# Recognition of a UspA Domain by a Minibinder

The target was a UspA domain-containing protein from Desulfobulbaceae, a member of the universal stress protein family. Its site comprised the strand at the end of the chain, the loop leading into that strand, and neighbouring helices.

Target sequence: MDDWQRFLIAMDKSETSRRAVRYVGNMARGLATKHIHLLHVYPEPPPDFYIKGGQLDRYQMLKDERAGLFLQDASIILEGMGINGRDISQQICMAEGKTISQTVLDIRKEGEFGTVVTGKRGVSKAEEFLFGSISNALARHARDFTAWIVG

Starting design, a 72-residue minibinder: MKPKIVVIVKKLDDSIIRLIRRLLREFGNSLLIVFEEKDGLYEFSFYFYNEDYANYMKYLAKKYGIEYYVVQ

Modelled complex:
């Protein structure tokens, strides 16, 4: 399987995330080999969280439960488009000691995903981040990836 | 960043899907695609990091019968 057929969808509950899922489904269905990894990354709790009596495991459990619902909805969309469930994976994680965007790129690199997809957020930080990451990799002649920004 | 190439289509048919799949296969390590849906149209903005990639996309678009617009 070539890296470009390994799709990483960095998503949340938004409509642009659901649109991104459908666009990936359109591009991936009919490929003999493909993999679609549905990823949600959420931030660490705010700085005053523990002072206010917050518990990390409960924070993570709530975030994981909510993300599980919309990742499952995305899997259902892809399966309805003819994507086999064996070609779909899900991941939920907290960004620990780094930004959400850096966490996404680390997972992209570790999993060798050649295509990274995210939903647009207005004049979004995701666009600027992915744009800069691709530009930097080309300047260094490094192996890289294609980015999709879905509005 | 090299010139932006824009494709606007009324529906996501086989020709635009084939173009995008080909670009992902050929340039899967060097492409940015911004996709927007507005006013019943689908707008794809392709950003290339060198002119050879952009020229190849223009060739493929012509081959697949897809109109494109170069934006500086």
């Amino acid at each position: 399987m070539d890296d470009w057929q390994r799709f990483l969808i960095a998503m949340d509950k938004s409509e642009t995330s659901r649109r991104a899922v459908r666009y990936v489904g359109n591009m991936a269905r009919g490929l003999a080999t493909k993999h679609i990894h549905l990823l949600h990354v959420y931030p660490e709790p705010p700085p005053d969280f523990y002072i206010k009596g917050g518990q990390l495991d409960r924070y993570q459990m709530l975030k994981d439960e909510r993300a599980g619902l919309f990742l499952q909805d995305a899997s259902i969309i892809l399966e309805g488009m003819g994507i086999n469930g064996r070609d779909i994976s899900q991941q939920i994680c907290m960004a620990e000691g780094k930004t959400i965007s850096q966490t996404v790129l680390d997972i992209r690199k570790e999993g060798e995903f050649g295509t990274v997809v995210t939903g647009k957020r207005g004049v979004s930080k995701a666009e600027e981040f992915l744009f800069g990451s691709i530009s930097n990799a080309l300047a260094r002649h490094a192996r890289d990836f294609t980015a999709w920004i879905v509005g | 960043m090299k010139p932006k190439i824009v494709v606007i289509v009324k529906k996501l048919d086989d020709s635009i899907i084939r173009l995008i799949r080909r670009l992902l296969r050929e340039f899967g390590n060097s492409l940015l695609i911004v996709f927007e849906e507005k006013d019943g149209l689908y707008e794809f903005s392709f950003y290339f990091y060198n002119e050879d990639y952009a020229n190849y996309m223009k060739y493929l678009a012509k081959k697949y019968g897809i109109e494109y617009y170069v934006v500086q």

All structures and binding outcomes described here were computed, and none was measured.

In the starting model, the binder's second strand paired with the target's backbone at Ala147, Ile149 and Gly151, while its first helix lay against the target's Trp4, Met27 and Trp148. Each mutant was made from the best design so far, and its edits were kept only if predicted binding improved.

## L31D and E36K

Both edits lay in the binder's second strand. Leu31 had touched the target's Thr146 and paired with its Ala147 backbone, and Glu36 had formed a salt bridge with its Lys120. The mutant ranked far below the starting design in predicted binding.

No reliable bound arrangement emerged. Aspartate is a poor strand former, and lysine would have faced a like charge, so either edit could have been responsible.

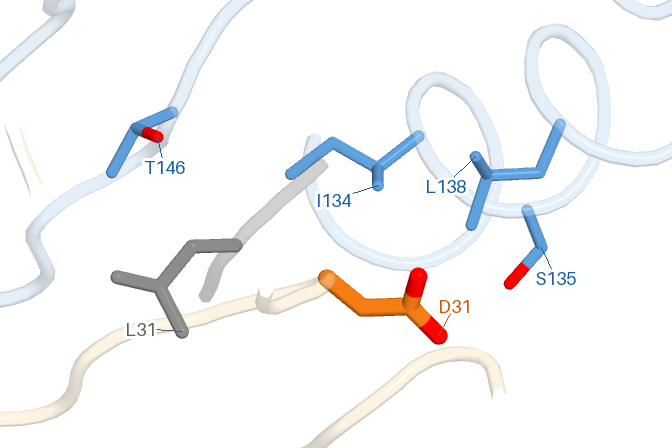
L31D, laid onto the earlier design's pose near target Ile134, Ser135, Leu138 and Thr146, with the old side chain gray, the new one orange and target residues blue. Throughout, dashed lines are the polar contacts of just the one model drawn; the discussion ignores those that don't recur across predictions.

## L24Q

Leu24, in the binder's first helix, had rested against the target's Trp4, Thr146 and Trp148. Set against the starting design, the mutant showed superior predicted binding and became the best design so far.

Gln24 kept those contacts and added hydrogen bonds to the target's Thr115 and Trp148. Its amide probably satisfied polar groups that leucine could only cover.

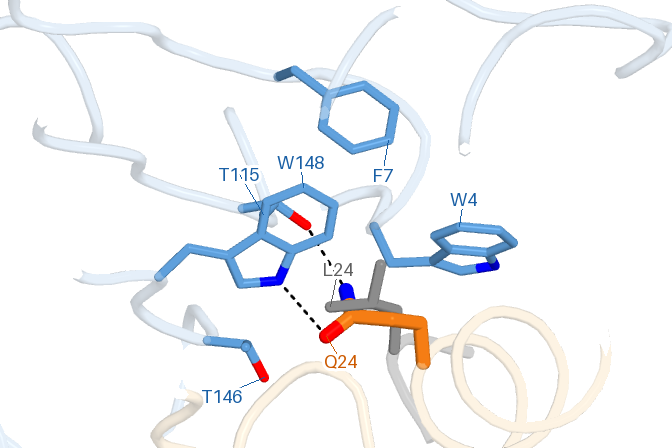
L24Q with target Trp4, Thr115, Thr146 and Trp148.

## L31I and L32V

In the binder's strand, Leu31 had engaged the target's Thr146 and Ala147, and Leu32 its Ala147 and Ile149. Together the edits helped predicted binding, and both were carried forward.

Ile31 retained only the backbone pairing with Ala147, while Val32 met the target's Phe131, Ile134 and Ala147. Beta-branched residues favor strands, which may have helped, although the two contributions were not separated.

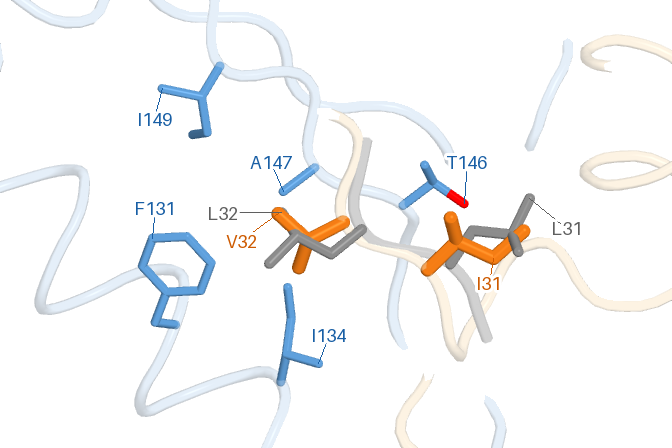
L31I and L32V with target Phe131, Ile134, Thr146, Ala147 and Ile149.

## I33Y and E36Q

The binder's Ile33 had contacted the target's Thr146 and Trp148 and paired with its Ala147 and Ile149. Glu36 by now only grazed the target's Lys120. The mutant was predicted to underperform the best design so far by a wide margin.

Tyr33 added hydrogen bonds to the target's Tyr23 and Trp148, and Gln36 brushed its Gly151, but the binder's Ile31 lost its backbone pairing. The bulky ring may have disturbed the adjoining strands.

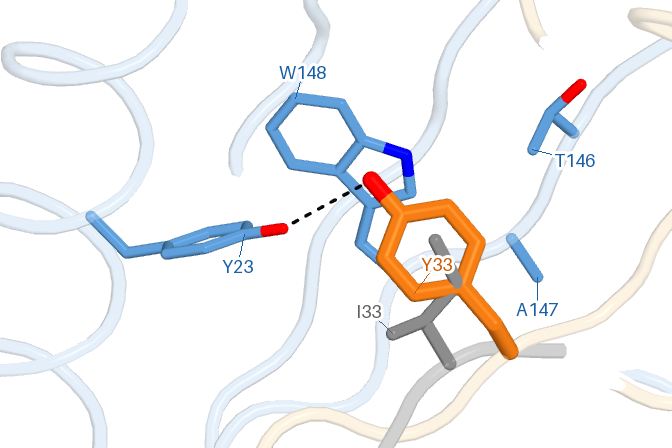
I33Y with target Tyr23, Thr146, Ala147 and Trp148.

## V32Y

The binder's Val32 had sat among the target's Phe131, Ile134 and Ala147. With tyrosine there, the binder ranked far below the best design so far in modelled binding.

Tyr32 left Phe131 and Ile134, reaching the target's Leu138 and hydrogen bonding to its Ser135. The binder's Gln24 and Phe35 both lost interactions with target Trp148. The ring was probably too large for this hydrophobic space.

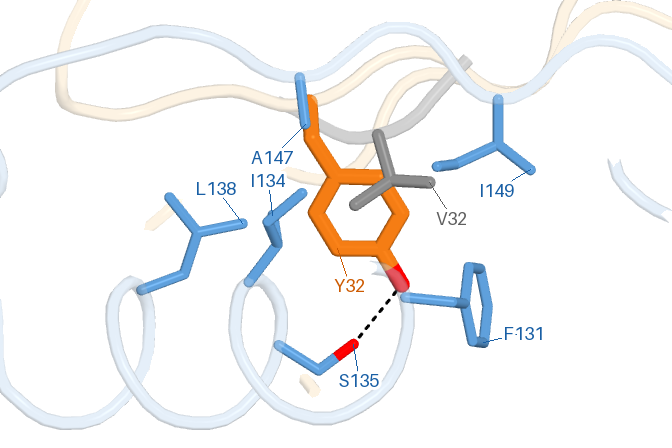
V32Y with target Phe131, Ile134, Ser135, Leu138 and Ala147.

## V32I and I33T

The binder's Val32 had faced the target's Phe131, Ile134 and Ala147, and Ile33 its Thr146 and Trp148. Compared with the best design so far, predicted binding was greatly inferior.

Ile32 touched Ile134 and Leu138 instead, Thr33 no longer reached Thr146, and the backbone pairing at binder position 31 was lost. Either the added bulk at 32 or the reduced nonpolar surface at 33 could have spoiled the fit.

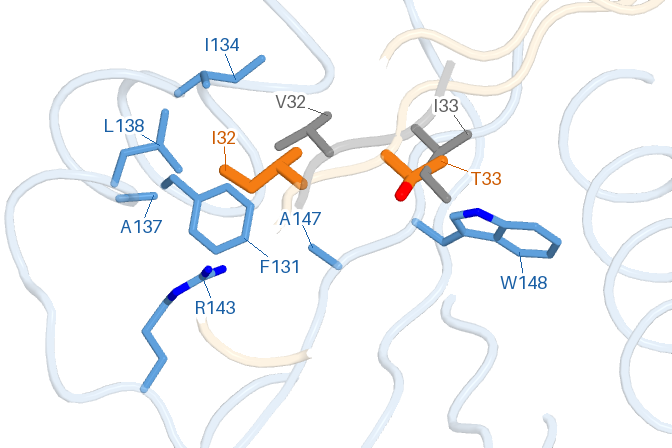
V32I and I33T with target Phe131, Ile134, Leu138, Ala147 and Trp148.

## R21L and Y49A

The binder's helical Arg21 had touched the target's Trp4, Met27 and Leu31 and hydrogen bonded to the Met27 backbone. Its loop residue Tyr49 had bonded to the target's Phe131 backbone and covered Ile134, Ser135 and Leu138. The pair of edits hurt predicted binding.

Leu21 reached only the target's Leu31, and Ala49 scarcely met Leu138. Shortening both side chains gave up surface, a plausible cause of the decline.

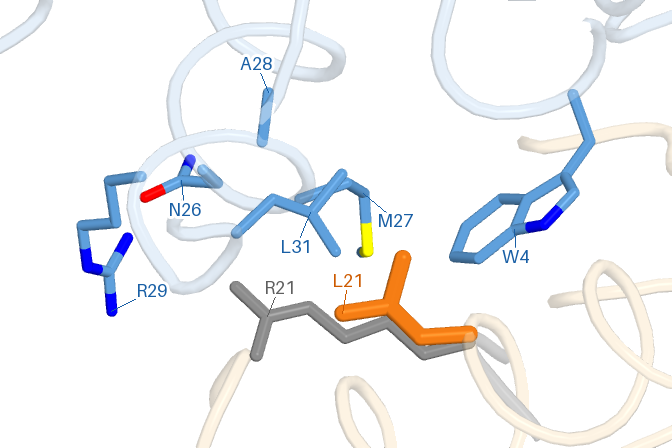
R21L with target Trp4, Met27 and Leu31.

## N29M and E36Y

Asn29, in the loop between the binder's first helix and second strand, had rested on the target's Asp144, while Glu36 had made marginal contact with its Lys120. In the model, the mutant fell far short of the best design so far.

Met29 added the target's Arg143, and Tyr36 hydrogen bonded to Lys120. However, the binder's Leu12, Val32 and Phe35 lost contact with target Tyr23, Ile134 and Trp148, respectively. These hydrophobic losses may have outweighed the gains.

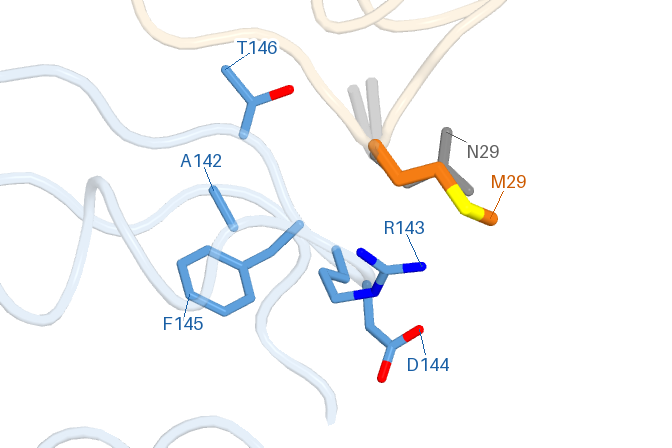
N29M with target Arg143, Asp144 and Phe145.

## R21L and N29K

The binder's Arg21 had spanned the target's Trp4, Met27 and Leu31, and Asn29 had adjoined its Asp144. This mutant ranked alongside the best design so far in predicted binding and was not kept.

The binder shifted, leaving Leu21 on Met27, while Lys29 met the target's Asp144 and Phe145 and bonded through its backbone to Thr146. New hydrogen bonds from the binder's Ser30 may have offset losses elsewhere, including the bond between its Gln24 and target Trp148.

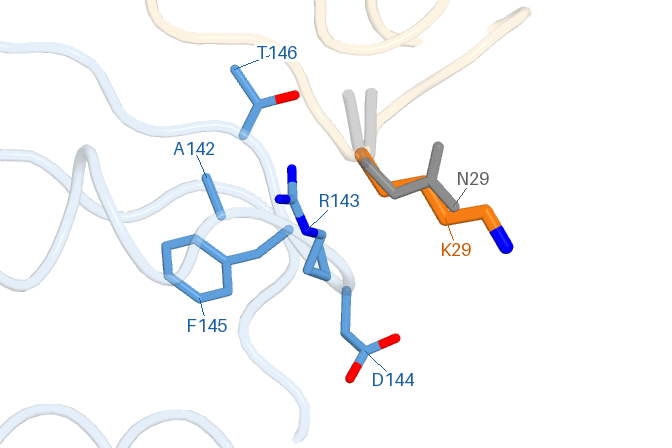
N29K with target Asp144, Phe145 and Thr146.

## Q24R and S30Q

The binder's Gln24 had hydrogen bonded to the target's Thr115 and Trp148, whereas its loop residue Ser30 had only skimmed Leu138 and Phe145. Set against the best design so far, the mutant's computed binding was far inferior.

The model could not place the binder with confidence. Arginine is longer than glutamine and its side chain cannot accept hydrogen bonds, but added bulk at position 30 could also have interfered.

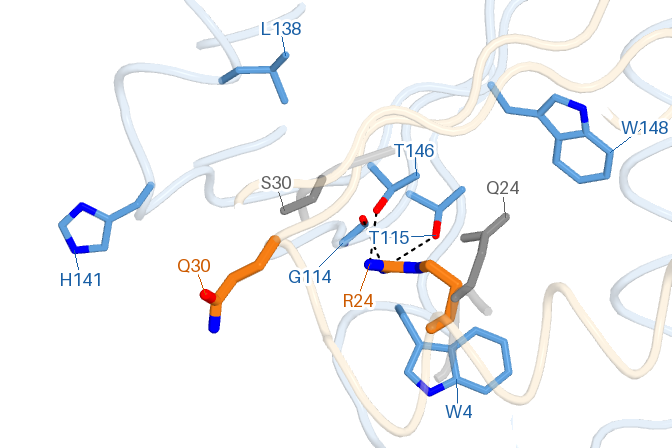
Q24R and S30Q with target Trp4, Thr115, Leu138, Thr146 and Trp148.

## I17Q and N29S

The binder's helical Ile17 had leaned on the target's Met27, and Asn29 on its Asp144. These edits severely hurt predicted binding.

Gln17 still met Met27, and Ser29 gained a hydrogen bond to the target's Arg143 backbone, but the binder's Glu37 and Tyr42 lost interactions with target Tyr23. A polar amide may have suited methionine poorly, though the local contacts did not explain so large a decline.

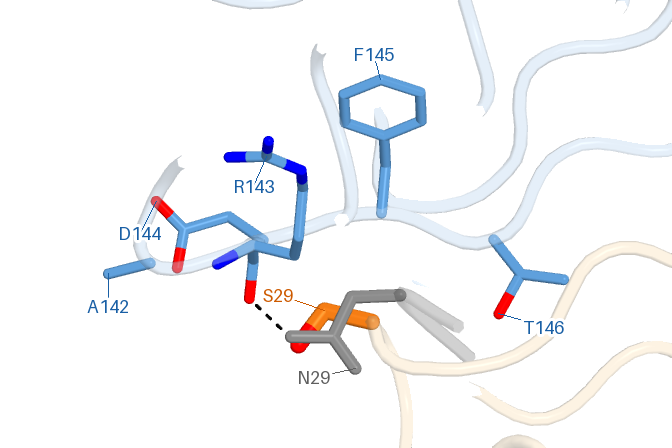
N29S with target Arg143, Asp144 and Phe145.

## L12A and I31T

The binder's loop residue Leu12 had covered the target's Tyr23, and Ile31 had paired with its Ala147 backbone. The mutant was predicted to perform much worse than the best design so far.

Thr31 preserved the pairing, but Ala12 made no lasting contact, and the binder's Tyr42 also left Tyr23. Uncovering that ring was a plausible cost, although L12A was not examined alone.

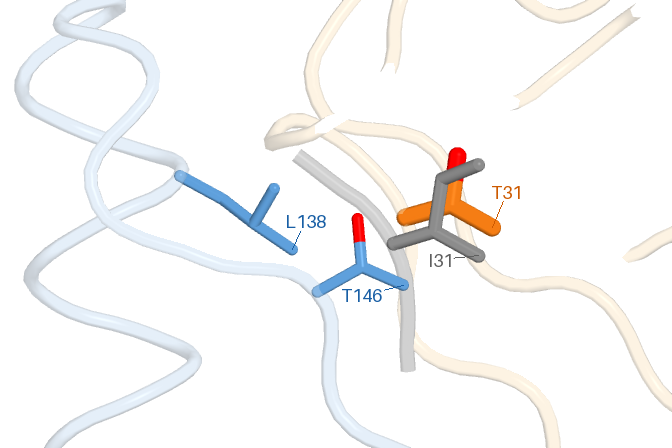
I31T with target Leu138 and Thr146.

## R21E and I33V

The binder's Arg21 had lain across the target's Trp4, Met27 and Leu31, and Ile33 across its Thr146 and Trp148. With these edits, the binder ranked far below the best design so far in expected binding.

Glu21 retained only Trp4, Val33 lost Thr146, and the binder's Gln24 no longer bonded to Trp148. A carboxylate probably suited this nonpolar patch poorly, and valine may have underfilled its space.

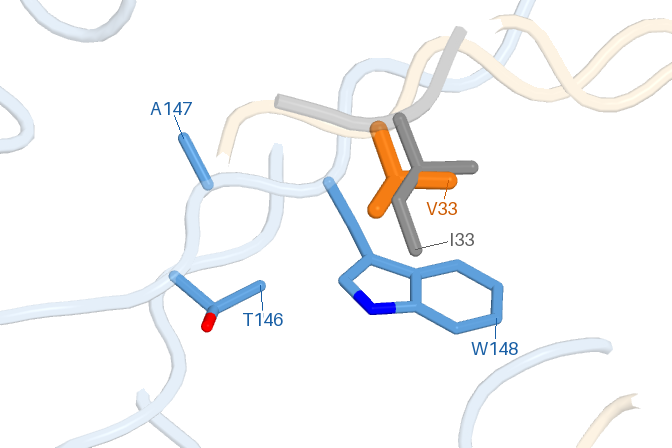
I33V with target Thr146, Ala147 and Trp148.

## R21F and I31L

The binder's Arg21 had contacted the target's Trp4, Met27 and Leu31, while binder Ile31 had contributed only backbone pairing. Against the best design so far, predicted binding was superior, and both edits were kept.

Phe21 gave up arginine's hydrogen bond but held the same neighbours and added the target's Phe7 and Trp148. Its ring probably filled this aromatic patch more fully than arginine, leucine or glutamate had. The restored binder Leu31 regained target Thr146 and may have shared in the benefit.

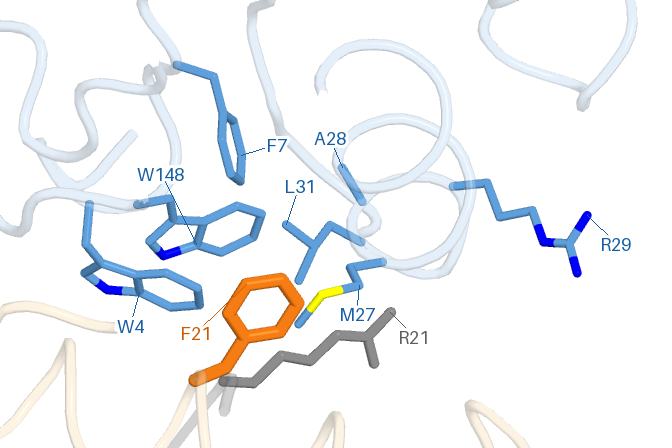
R21F with target Trp4, Phe7, Met27, Leu31 and Trp148.

## N29K and S30G

The binder's Asn29 now only brushed the target loop from Ala142 to Phe145, and Ser30 only Phe145. Together the edits helped predicted binding and were carried forward.

Lys29 settled against the target's Asp144, and Gly30 formed backbone hydrogen bonds with its Ala142 and Phe145. Glycine's flexibility may have let the loops meet closely. Lysine's charge also suited Asp144, although no salt bridge appeared.

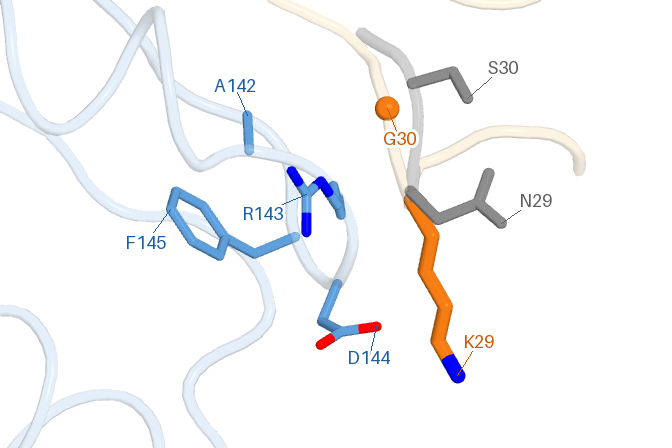
N29K and S30G with target Ala142, Arg143, Asp144 and Phe145.

## K29H and E37N

The binder's Lys29 had rested on the target's Asp144, and Glu37, in the second strand, had hydrogen bonded to its Tyr23. The mutant was predicted to underperform the best design so far.

His29 moved to the target's Arg143, the loop's backbone bonds rearranged, and Asn37 made no persistent contact. The shorter asparagine probably could not reach Tyr23, though either edit could have caused the decline.

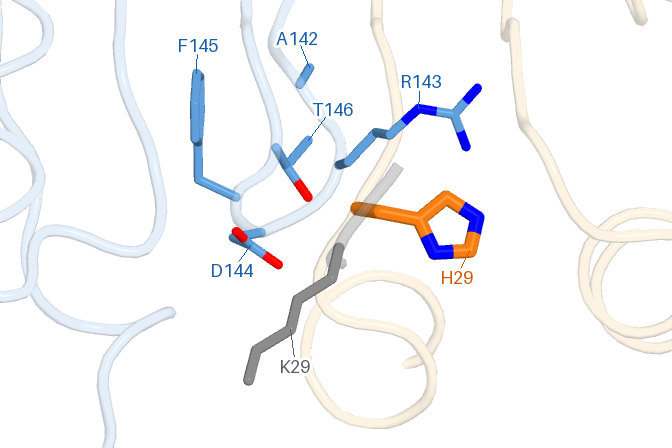
K29H with target Arg143, Asp144 and Thr146.

## The final design

The best design overall carried R21F, L24Q, N29K, S30G and L32V, with position 31 back at leucine. Its predicted binding was far better than that of the start, and its interface was modelled with confidence.

Final sequence: MKPKIVVIVKKLDDSIIRLIFRLQREFGKGLVIVFEEKDGLYEFSFYFYNEDYANYMKYLAKKYGIEYYVVQ

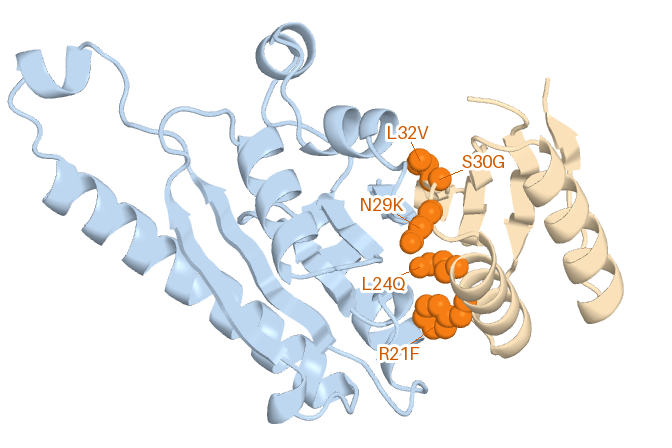
The final complex, with the target pale blue, the binder pale orange and side chains that differ from the start as orange spheres.

## What the target wanted from a binder

The predictions favored a binder strand paired with the target's Ala147, Ile149 and Gly151 through positions 31, 33 and 35, carrying leucine or isoleucine at 31, compact valine at 32, isoleucine at 33 and phenylalanine at 35. On the helix, they favored an aromatic ring at 21 for the patch around target Trp4, Phe7 and Met27, and a neutral amide at 24 for target Thr115 and Trp148. Lysine and glycine at 29 and 30 suited the target loop around Asp144, while binder Leu12, Glu37 and Tyr42 engaged target Tyr23.

The clearest thing to avoid was a bulky ring at 32. Acidic residues at 21 or 31, arginine at 24, replacements at 33 or 36, and shorter side chains at 12, 37 or 49 also accompanied weaker predicted binding, though always alongside another edit. Added hydrogen bonds often failed to improve the predictions when hydrophobic contacts or strand pairing were lost with them.